# Fitting an antibody to a T9SS sorting domain

One lysine on a strand of this target meets two aspartates from a single loop of the starting antibody. The target is a T9SS type A sorting domain-containing protein from Soonwooa sp., possibly just one domain of it, and the binder is an antibody Fv.

Target sequence: MHQEHGQALRFLQKYYPVESLHKIKVEVYPNPATSILYFTEALSDLKIFEAGGRAVKVFDQNNLSVNVSKLSNGVYTLIGYNEKLEKITKTFIKK

Starting design: VH: QVQLVQSGAELKKPGSSVKVSCKASGYTFTKYFINWVKQAPGQGLEWIGRINPRSGNTHYNQDFKDKATLTVDKSTNTAYMELSSLRSEDTAVYYCARMSDIGPVDWGQGTLVTVSS VL: DIQMTQSPSTLSASVGDRVTITCKASENVFIELSWYQQKPGKAPKLLIYGISKLATGVPSRFSGSGSGTDFTLTISSLQPDDFATYYCGQDMFDPMTFGQGTKVEVK

Co-folded model of the target and the binder:
Amino acid sequence: MHQEHGQALRFLQKYYPVESLHKIKVEVYPNPATSILYFTEALSDLKIFEAGGRAVKVFDQNNLSVNVSKLSNGVYTLIGYNEKLEKITKTFIKK
Amino acid sequence: QVQLVQSGAELKKPGSSVKVSCKASGYTFTKYFINWVKQAPGQGLEWIGRINPRSGNTHYNQDFKDKATLTVDKSTNTAYMELSSLRSEDTAVYYCARMSDIGPVDWGQGTLVTVSS
Amino acid sequence: DIQMTQSPSTLSASVGDRVTITCKASENVFIELSWYQQKPGKAPKLLIYGISKLATGVPSRFSGSGSGTDFTLTISSLQPDDFATYYCGQDMFDPMTFGQGTKVEVK
Repeated sequence: MHQEHGQALRFLQKYYPVESLHKIKVEVYPNPATSILYFTEALSDLKIFEAGGRAVKVFDQNNLSVNVSKLSNGVYTLIGYNEKLEKITKTFIKK
Repeated sequence: QVQLVQSGAELKKPGSSVKVSCKASGYTFTKYFINWVKQAPGQGLEWIGRINPRSGNTHYNQDFKDKATLTVDKSTNTAYMELSSLRSEDTAVYYCARMSDIGPVDWGQGTLVTVSS
Repeated sequence: DIQMTQSPSTLSASVGDRVTITCKASENVFIELSWYQQKPGKAPKLLIYGISKLATGVPSRFSGSGSGTDFTLTISSLQPDDFATYYCGQDMFDPMTFGQGTKVEVK
């Protein structure tokens, strides 16, 4: 888990200026997403909802990523629990 | 058959503390979070917090972070809630509940804590 | 925090009546909406989760509907065992929050 968290931070460095990285809180990326959605910290018990509120099935998930390639284009909401047991709620766009 | 059996009723004086137990059976204790809920007399339900029995990690409702402390003993499959600095407004029935992917599906029978001088 | 507002607070009904209880969330809670039944001196019992899915062992006279912020619990034909207090609850956002309850009592 610690190594997976560090790897997620390295992925963020690919997309964000170094000055911005030390201000980044829990995020999901890339947004918009096309295939794999990554998390900046480990999330357990993941659920994803489409804009109308219906839960959707996802595949190939682990605690730092989820495969969203089979989702229809649109706006989604994700929930999960981090290691501090905080409930994390984020929106993302699938394209 | 999942069971959560809580410790018995408590009568406490203001300023004291109380530790309520919640013994789990019929499932893998470390697989599911335990939540704690307060119900004051004649009132609704108020979420206190949750604990992951595998790690011992906790998360509290802000209203209870200075009141409640959640712990587990994995060797006895028992969750505990300690309430500190008891006041009359802490008088309530307290429930533990096992969380599943569909929510708090199994509840303990409740523990009445009465705080009076 | 998400406020959950139930209506009515108290409902008088007879066996055989159709009973409807509403719950309004202050924000969209998606499908993370459940209904609970509680009888005096007993723990809450999960009736419905995911807005409309019956928990194990719950009679089919119970149904849930709604979306987003507006939700309804319906008992199609009230039975003697159904006189109780009902709560809605959301688990989309921390803290988990509940409605204030609806007491269904004998008319």

Every structure and every change in binding here comes from prediction, not measurement. Binder residues are marked HC (heavy chain) or LC (light chain) and numbered sequentially along each chain; unmarked residues are the target's.

That lysine is K87. Elsewhere, the LC covers F49, T77 and I79, while the HC surrounds Y81 and L85. Each round modifies the best design so far and is compared with it.

## The F49 patch and the L85 pocket

Problem 1. What follows from I to W at HC position 51, F to V at LC position 30 and M to K at LC position 92?

Solution. The calculation strongly disfavors them, and no reliable binding pose emerges. HC I51 only grazes L85, but LC F30 and LC M92 together cover F49, G53, T77 and I79. Shrinking one and charging the other probably suits this largely nonpolar patch poorly.

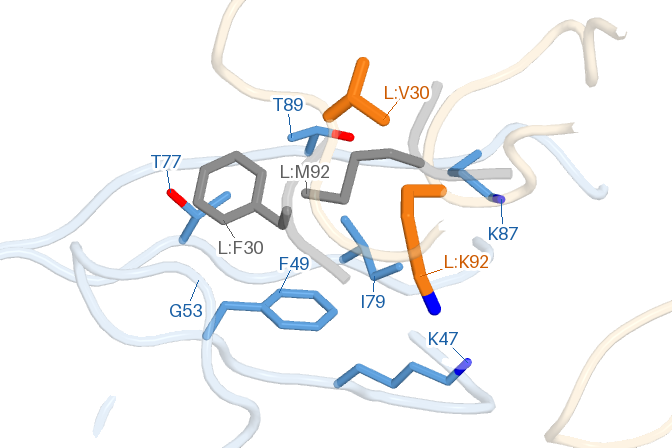
LC M92K and F30V near F49, T77 and I79, overlaid on the earlier pose, with old side chains gray, new ones orange and target residues blue. These views use one predicted model apiece and draw its polar contacts as dashes; some don't hold up in repeat predictions, and the text doesn't count them.

Problem 2. How do R to I at HC position 50 and N to D at HC position 52 fare?

Solution. They are strongly disfavored, with no trustworthy pose. Both original CDR-H2 residues rest against L85, and HC R50 also contacts Y81 and hydrogen-bonds to the L85 backbone. Isoleucine cannot make that bond, and aspartate brings charge beside a leucine; either could matter.

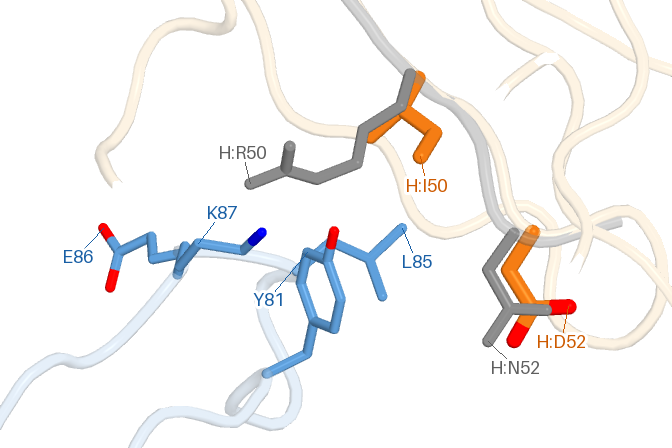
HC R50I and N52D near Y81 and L85.

Problem 3. What about N to I at HC position 52, H to F at HC position 59 and D to G at LC position 91?

Solution. This set is also strongly disfavored and cannot be placed confidently. HC N52 and HC H59 flank L85, the latter also touching E86. LC D91, in CDR-L3, holds K87 through a backbone hydrogen bond and a salt bridge. Glycine forfeits the salt bridge, one plausible cost.

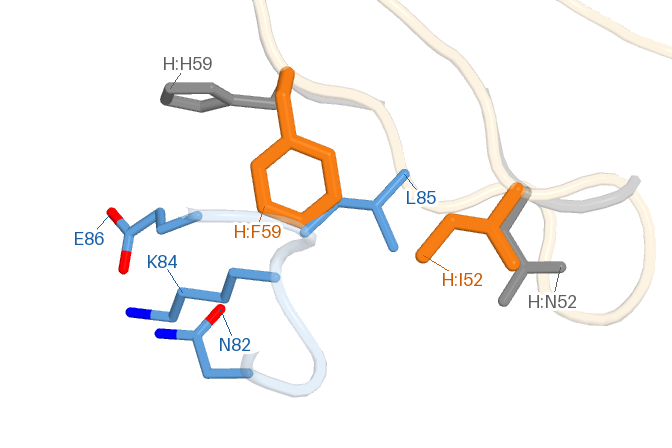
HC H59F and N52I near L85 and E86, overlaid on the earlier pose.

Problem 4. What happens with N to A at HC position 57 and A to H at LC position 55?

Solution. The calculation favors the pair, which is carried forward. HC N57 hydrogen-bonds to the E83 backbone, whereas alanine merely brushes E83 and L85. LC position 55, in CDR-L2, has no lasting target contact either way. That bond appears dispensable, but the contacts do not explain the gain.

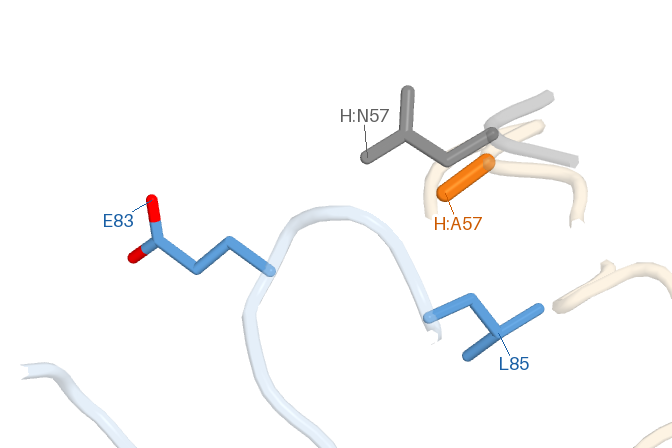
HC N57A near E83 and L85.

Problem 5. How are I to M at HC position 51 and M to F at LC position 92 judged?

Solution. They are disfavored. HC position 51 still just grazes L85. LC F92 adds T77 and T89 to the methionine's contacts with F49 and I79, but the pose shifts: LC F93 leaves T89, HC A57 settles against L85 and HC R50 nears K87. The rigid ring may fit less easily than flexible methionine.

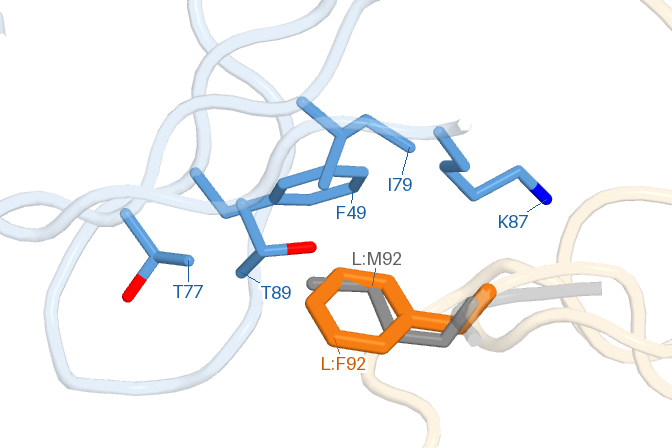
LC M92F near F49, T77, I79 and T89.

## Around the two lysines

Problem 6. Where do R to N at HC position 50, A to Q at HC position 57 and D to G at LC position 94 lead?

Solution. They are strongly disfavored and leave the pose uncertain. HC A57 makes little contact, but HC R50 and LC D94 hydrogen-bond to the backbones of L85 and K87, respectively. Asparagine may be too short for the first bond, and glycine has no side chain for the second.

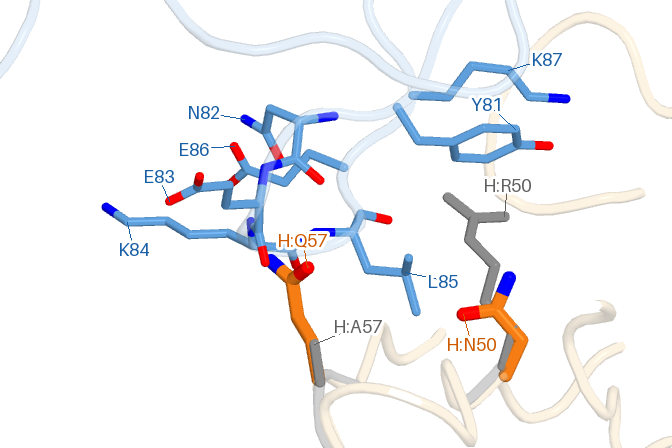
HC R50N and A57Q near Y81, E83 and L85, overlaid on the earlier pose.

Problem 7. What comes of H to Y at HC position 59, E to Y at LC position 32 and D to E at LC position 91?

Solution. The calculation strongly disfavors them and finds no convincing pose. Tyrosine cannot reproduce the salt bridge from LC E32 to K47. LC E91 stays acidic but may be too long for the K87 pairing, while HC Y59 would put a larger ring beside L85 and E86.

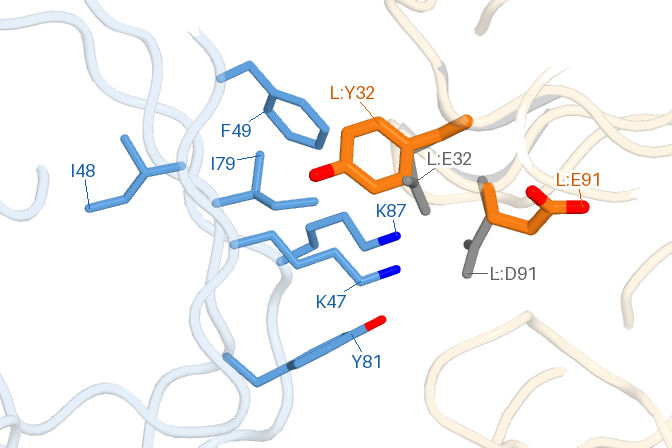
LC E32Y and D91E near K47, F49 and K87, overlaid on the earlier pose.

## The CDR1 loops and CDR-L3

Problem 8. What is the effect of F to I at HC position 33 and I to A at LC position 31?

Solution. Both are kept, as the pair is favored by the calculation. HC I33 preserves the ring's packing against Y81 and L85. LC A31 still touches F49 and gains a backbone-to-backbone hydrogen bond with G53. A smaller side chain may let the loop approach, though neither mutation is tested alone.

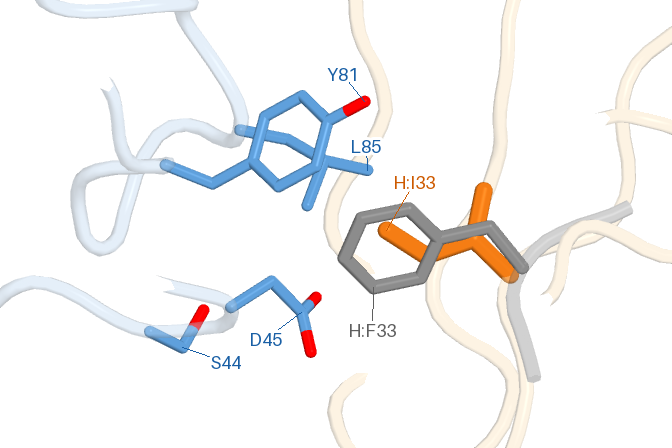
HC F33I near Y81 and L85.

Problem 9. And I to V at HC position 33 with F to I at LC position 30?

Solution. This pair is disfavored. HC V33 loses Y81 and scarcely reaches L85. LC I30 keeps F49 and T77 but loses G53, and the LC A31 bond to G53 gives way to simple contact. Neighbors gain some packing, apparently too little to offset the smaller side chains.

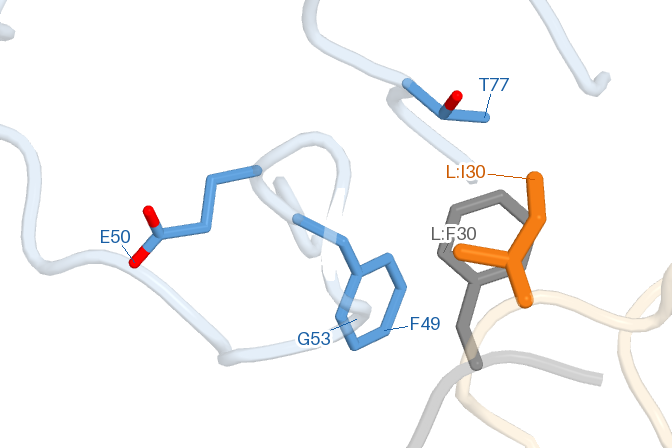
LC F30I near F49, G53 and T77.

Problem 10. How do F to V at LC position 30 and D to W at LC position 94 perform?

Solution. They are strongly disfavored, with no dependable pose. Valine offers less surface to F49, G53 and T77, and tryptophan puts bulk where a small carboxylate bonds to the K87 backbone. Either may be responsible.

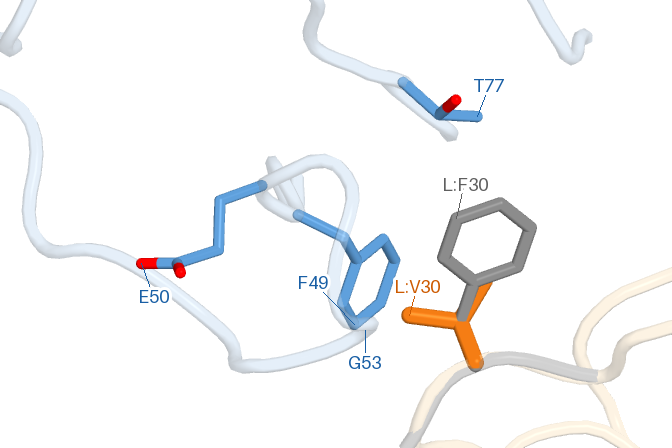
LC F30V near F49, G53 and T77, overlaid on the earlier pose.

Problem 11. What follows from D to E at LC position 91, F to I at LC position 93 and D to N at LC position 94?

Solution. The calculation strongly disfavors the trio, and the pose is unresolved. Both aspartates that hold K87 change, as does the ring resting on T89. The mutations look conservative, which suggests that CDR-L3 needs precise length, shape or charge.

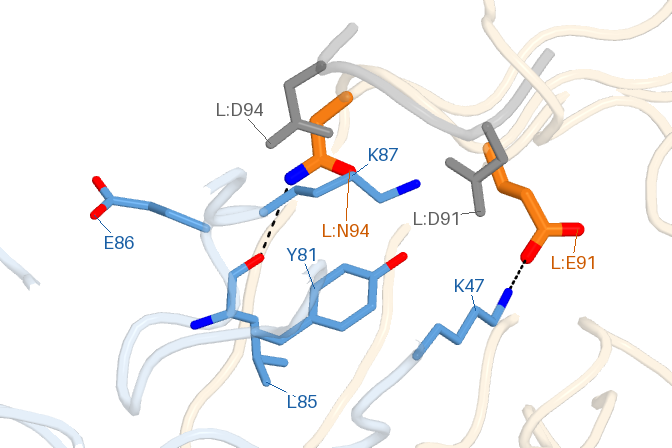
LC D91E and D94N near K87.

## The Y81 side and the F49 side

Problem 12. What results from R to K at HC position 54, T to D at HC position 58 and M to E at HC position 99?

Solution. The set is favored and becomes the best design so far. HC position 54 still makes no lasting contact, and HC position 58 still only skims K84 and L85. In CDR-H3, HC M99 hardly reaches Y81, whereas glutamate packs against it and forms a hydrogen bond. LC E32 also gains I79. These additions may outweigh HC R50 approaching the like-charged K87, but no mutation is isolated.

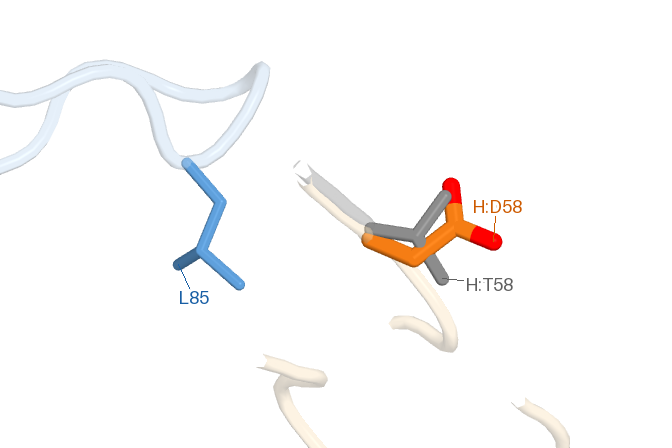
HC T58D near L85.

Problem 13. What about F to L at LC position 30 and D to T at LC position 94?

Solution. They are strongly disfavored. LC L30 retains the ring's three partners, but LC T94 loses the K87 backbone bond. HC R50 trades its L85 bond for one to Y81, and LC M92 leaves F49. The lost backbone bonds are likely contributors.

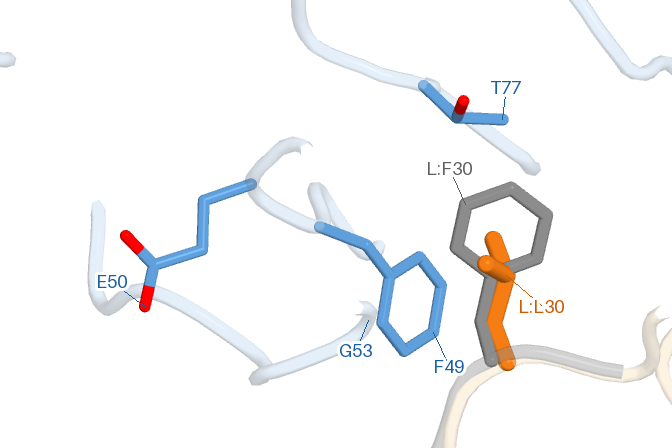
LC F30L near F49, G53 and T77.

Problem 14. How do I to L at HC position 33, R to S at HC position 50 and E to Y at HC position 99 fare?

Solution. Strongly disfavored by the calculation, this variant has no credible pose. All three original residues contact Y81. Serine probably cannot span the distance to L85, and the other mutations reshape the packing around the target's tyrosine.

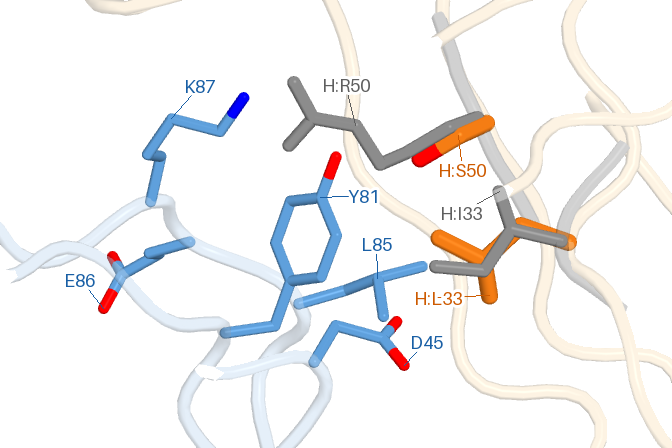
HC R50S and I33L near Y81 and L85, overlaid on the earlier pose.

Problem 15. What happens with F to H at LC position 30 and D to N at LC position 94?

Solution. The calculation strongly disfavors them. LC H30 keeps the old contacts and adds a hydrogen bond to T77, while LC N94 touches K87 without bonding to its backbone. HC R50 also moves away from K87. Losing the carboxylate may be costly, though histidine's polarity beside F49 could contribute.

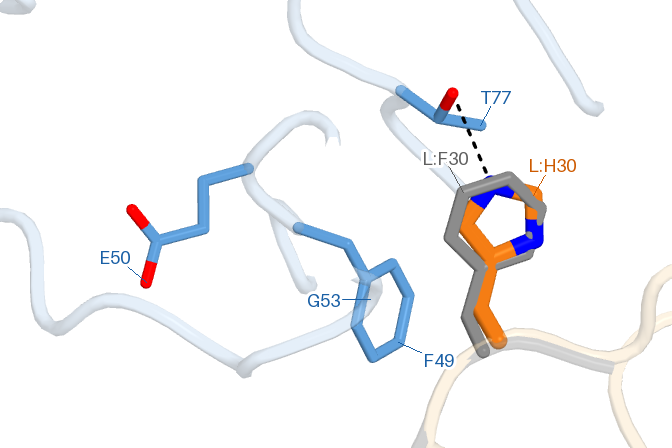
LC F30H near F49, G53 and T77.

Problem 16. What comes of R to S at HC position 50 and H to W at HC position 59?

Solution. They are strongly disfavored and yield no secure pose. Serine removes the positive charge near K87, but probably also the packing on Y81 and the L85 backbone bond. Tryptophan may crowd L85 and E86.

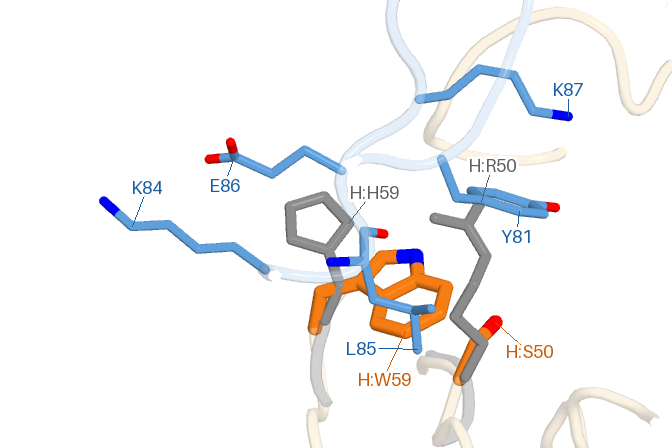
HC R50S and H59W near Y81, L85 and E86, overlaid on the earlier pose.

## The whole interface

The best design overall comes from round 12 and includes the mutations of rounds 4 and 8. It is strongly favored over the start, and its predicted interface is confident.

Final design: VH: QVQLVQSGAELKKPGSSVKVSCKASGYTFTKYIINWVKQAPGQGLEWIGRINPKSGADHYNQDFKDKATLTVDKSTNTAYMELSSLRSEDTAVYYCARESDIGPVDWGQGTLVTVSS VL: DIQMTQSPSTLSASVGDRVTITCKASENVFAELSWYQQKPGKAPKLLIYGISKLHTGVPSRFSGSGSGTDFTLTISSLQPDDFATYYCGQDMFDPMTFGQGTKVEVK

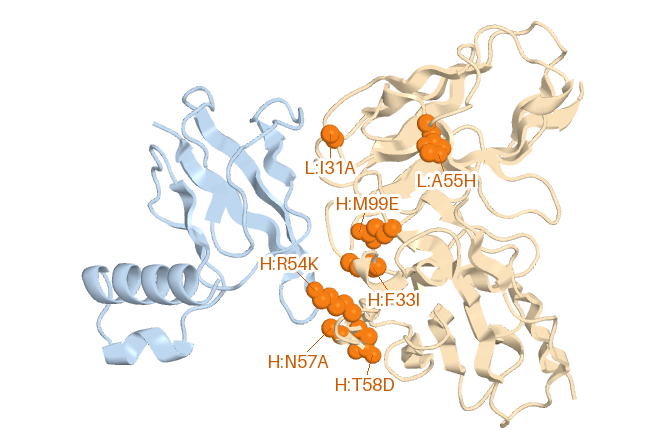
The final complex, with the target pale blue, the binder pale orange and side chains that differ from the start as orange spheres.

Every round combines mutations, so preferences at single positions are inferences. The predictions favor acidic partners for the target's lysines: LC E32 for K47, and short aspartates at LC positions 91 and 94 for the K87 side chain and backbone. Over the F49 patch they favor aromatic LC F30, small LC A31 and flexible LC M92, with LC F93 on T89.

Around Y81 and L85, they favor the long, hydrogen-bonding HC R50, medium-sized nonpolar HC I33 and acidic HC E99, flanked by HC N52 and HC H59. The bond to E83 seems optional. They weigh against replacing HC R50 or either CDR-L3 aspartate, shrinking LC F30, and enlarging the ring at HC position 59.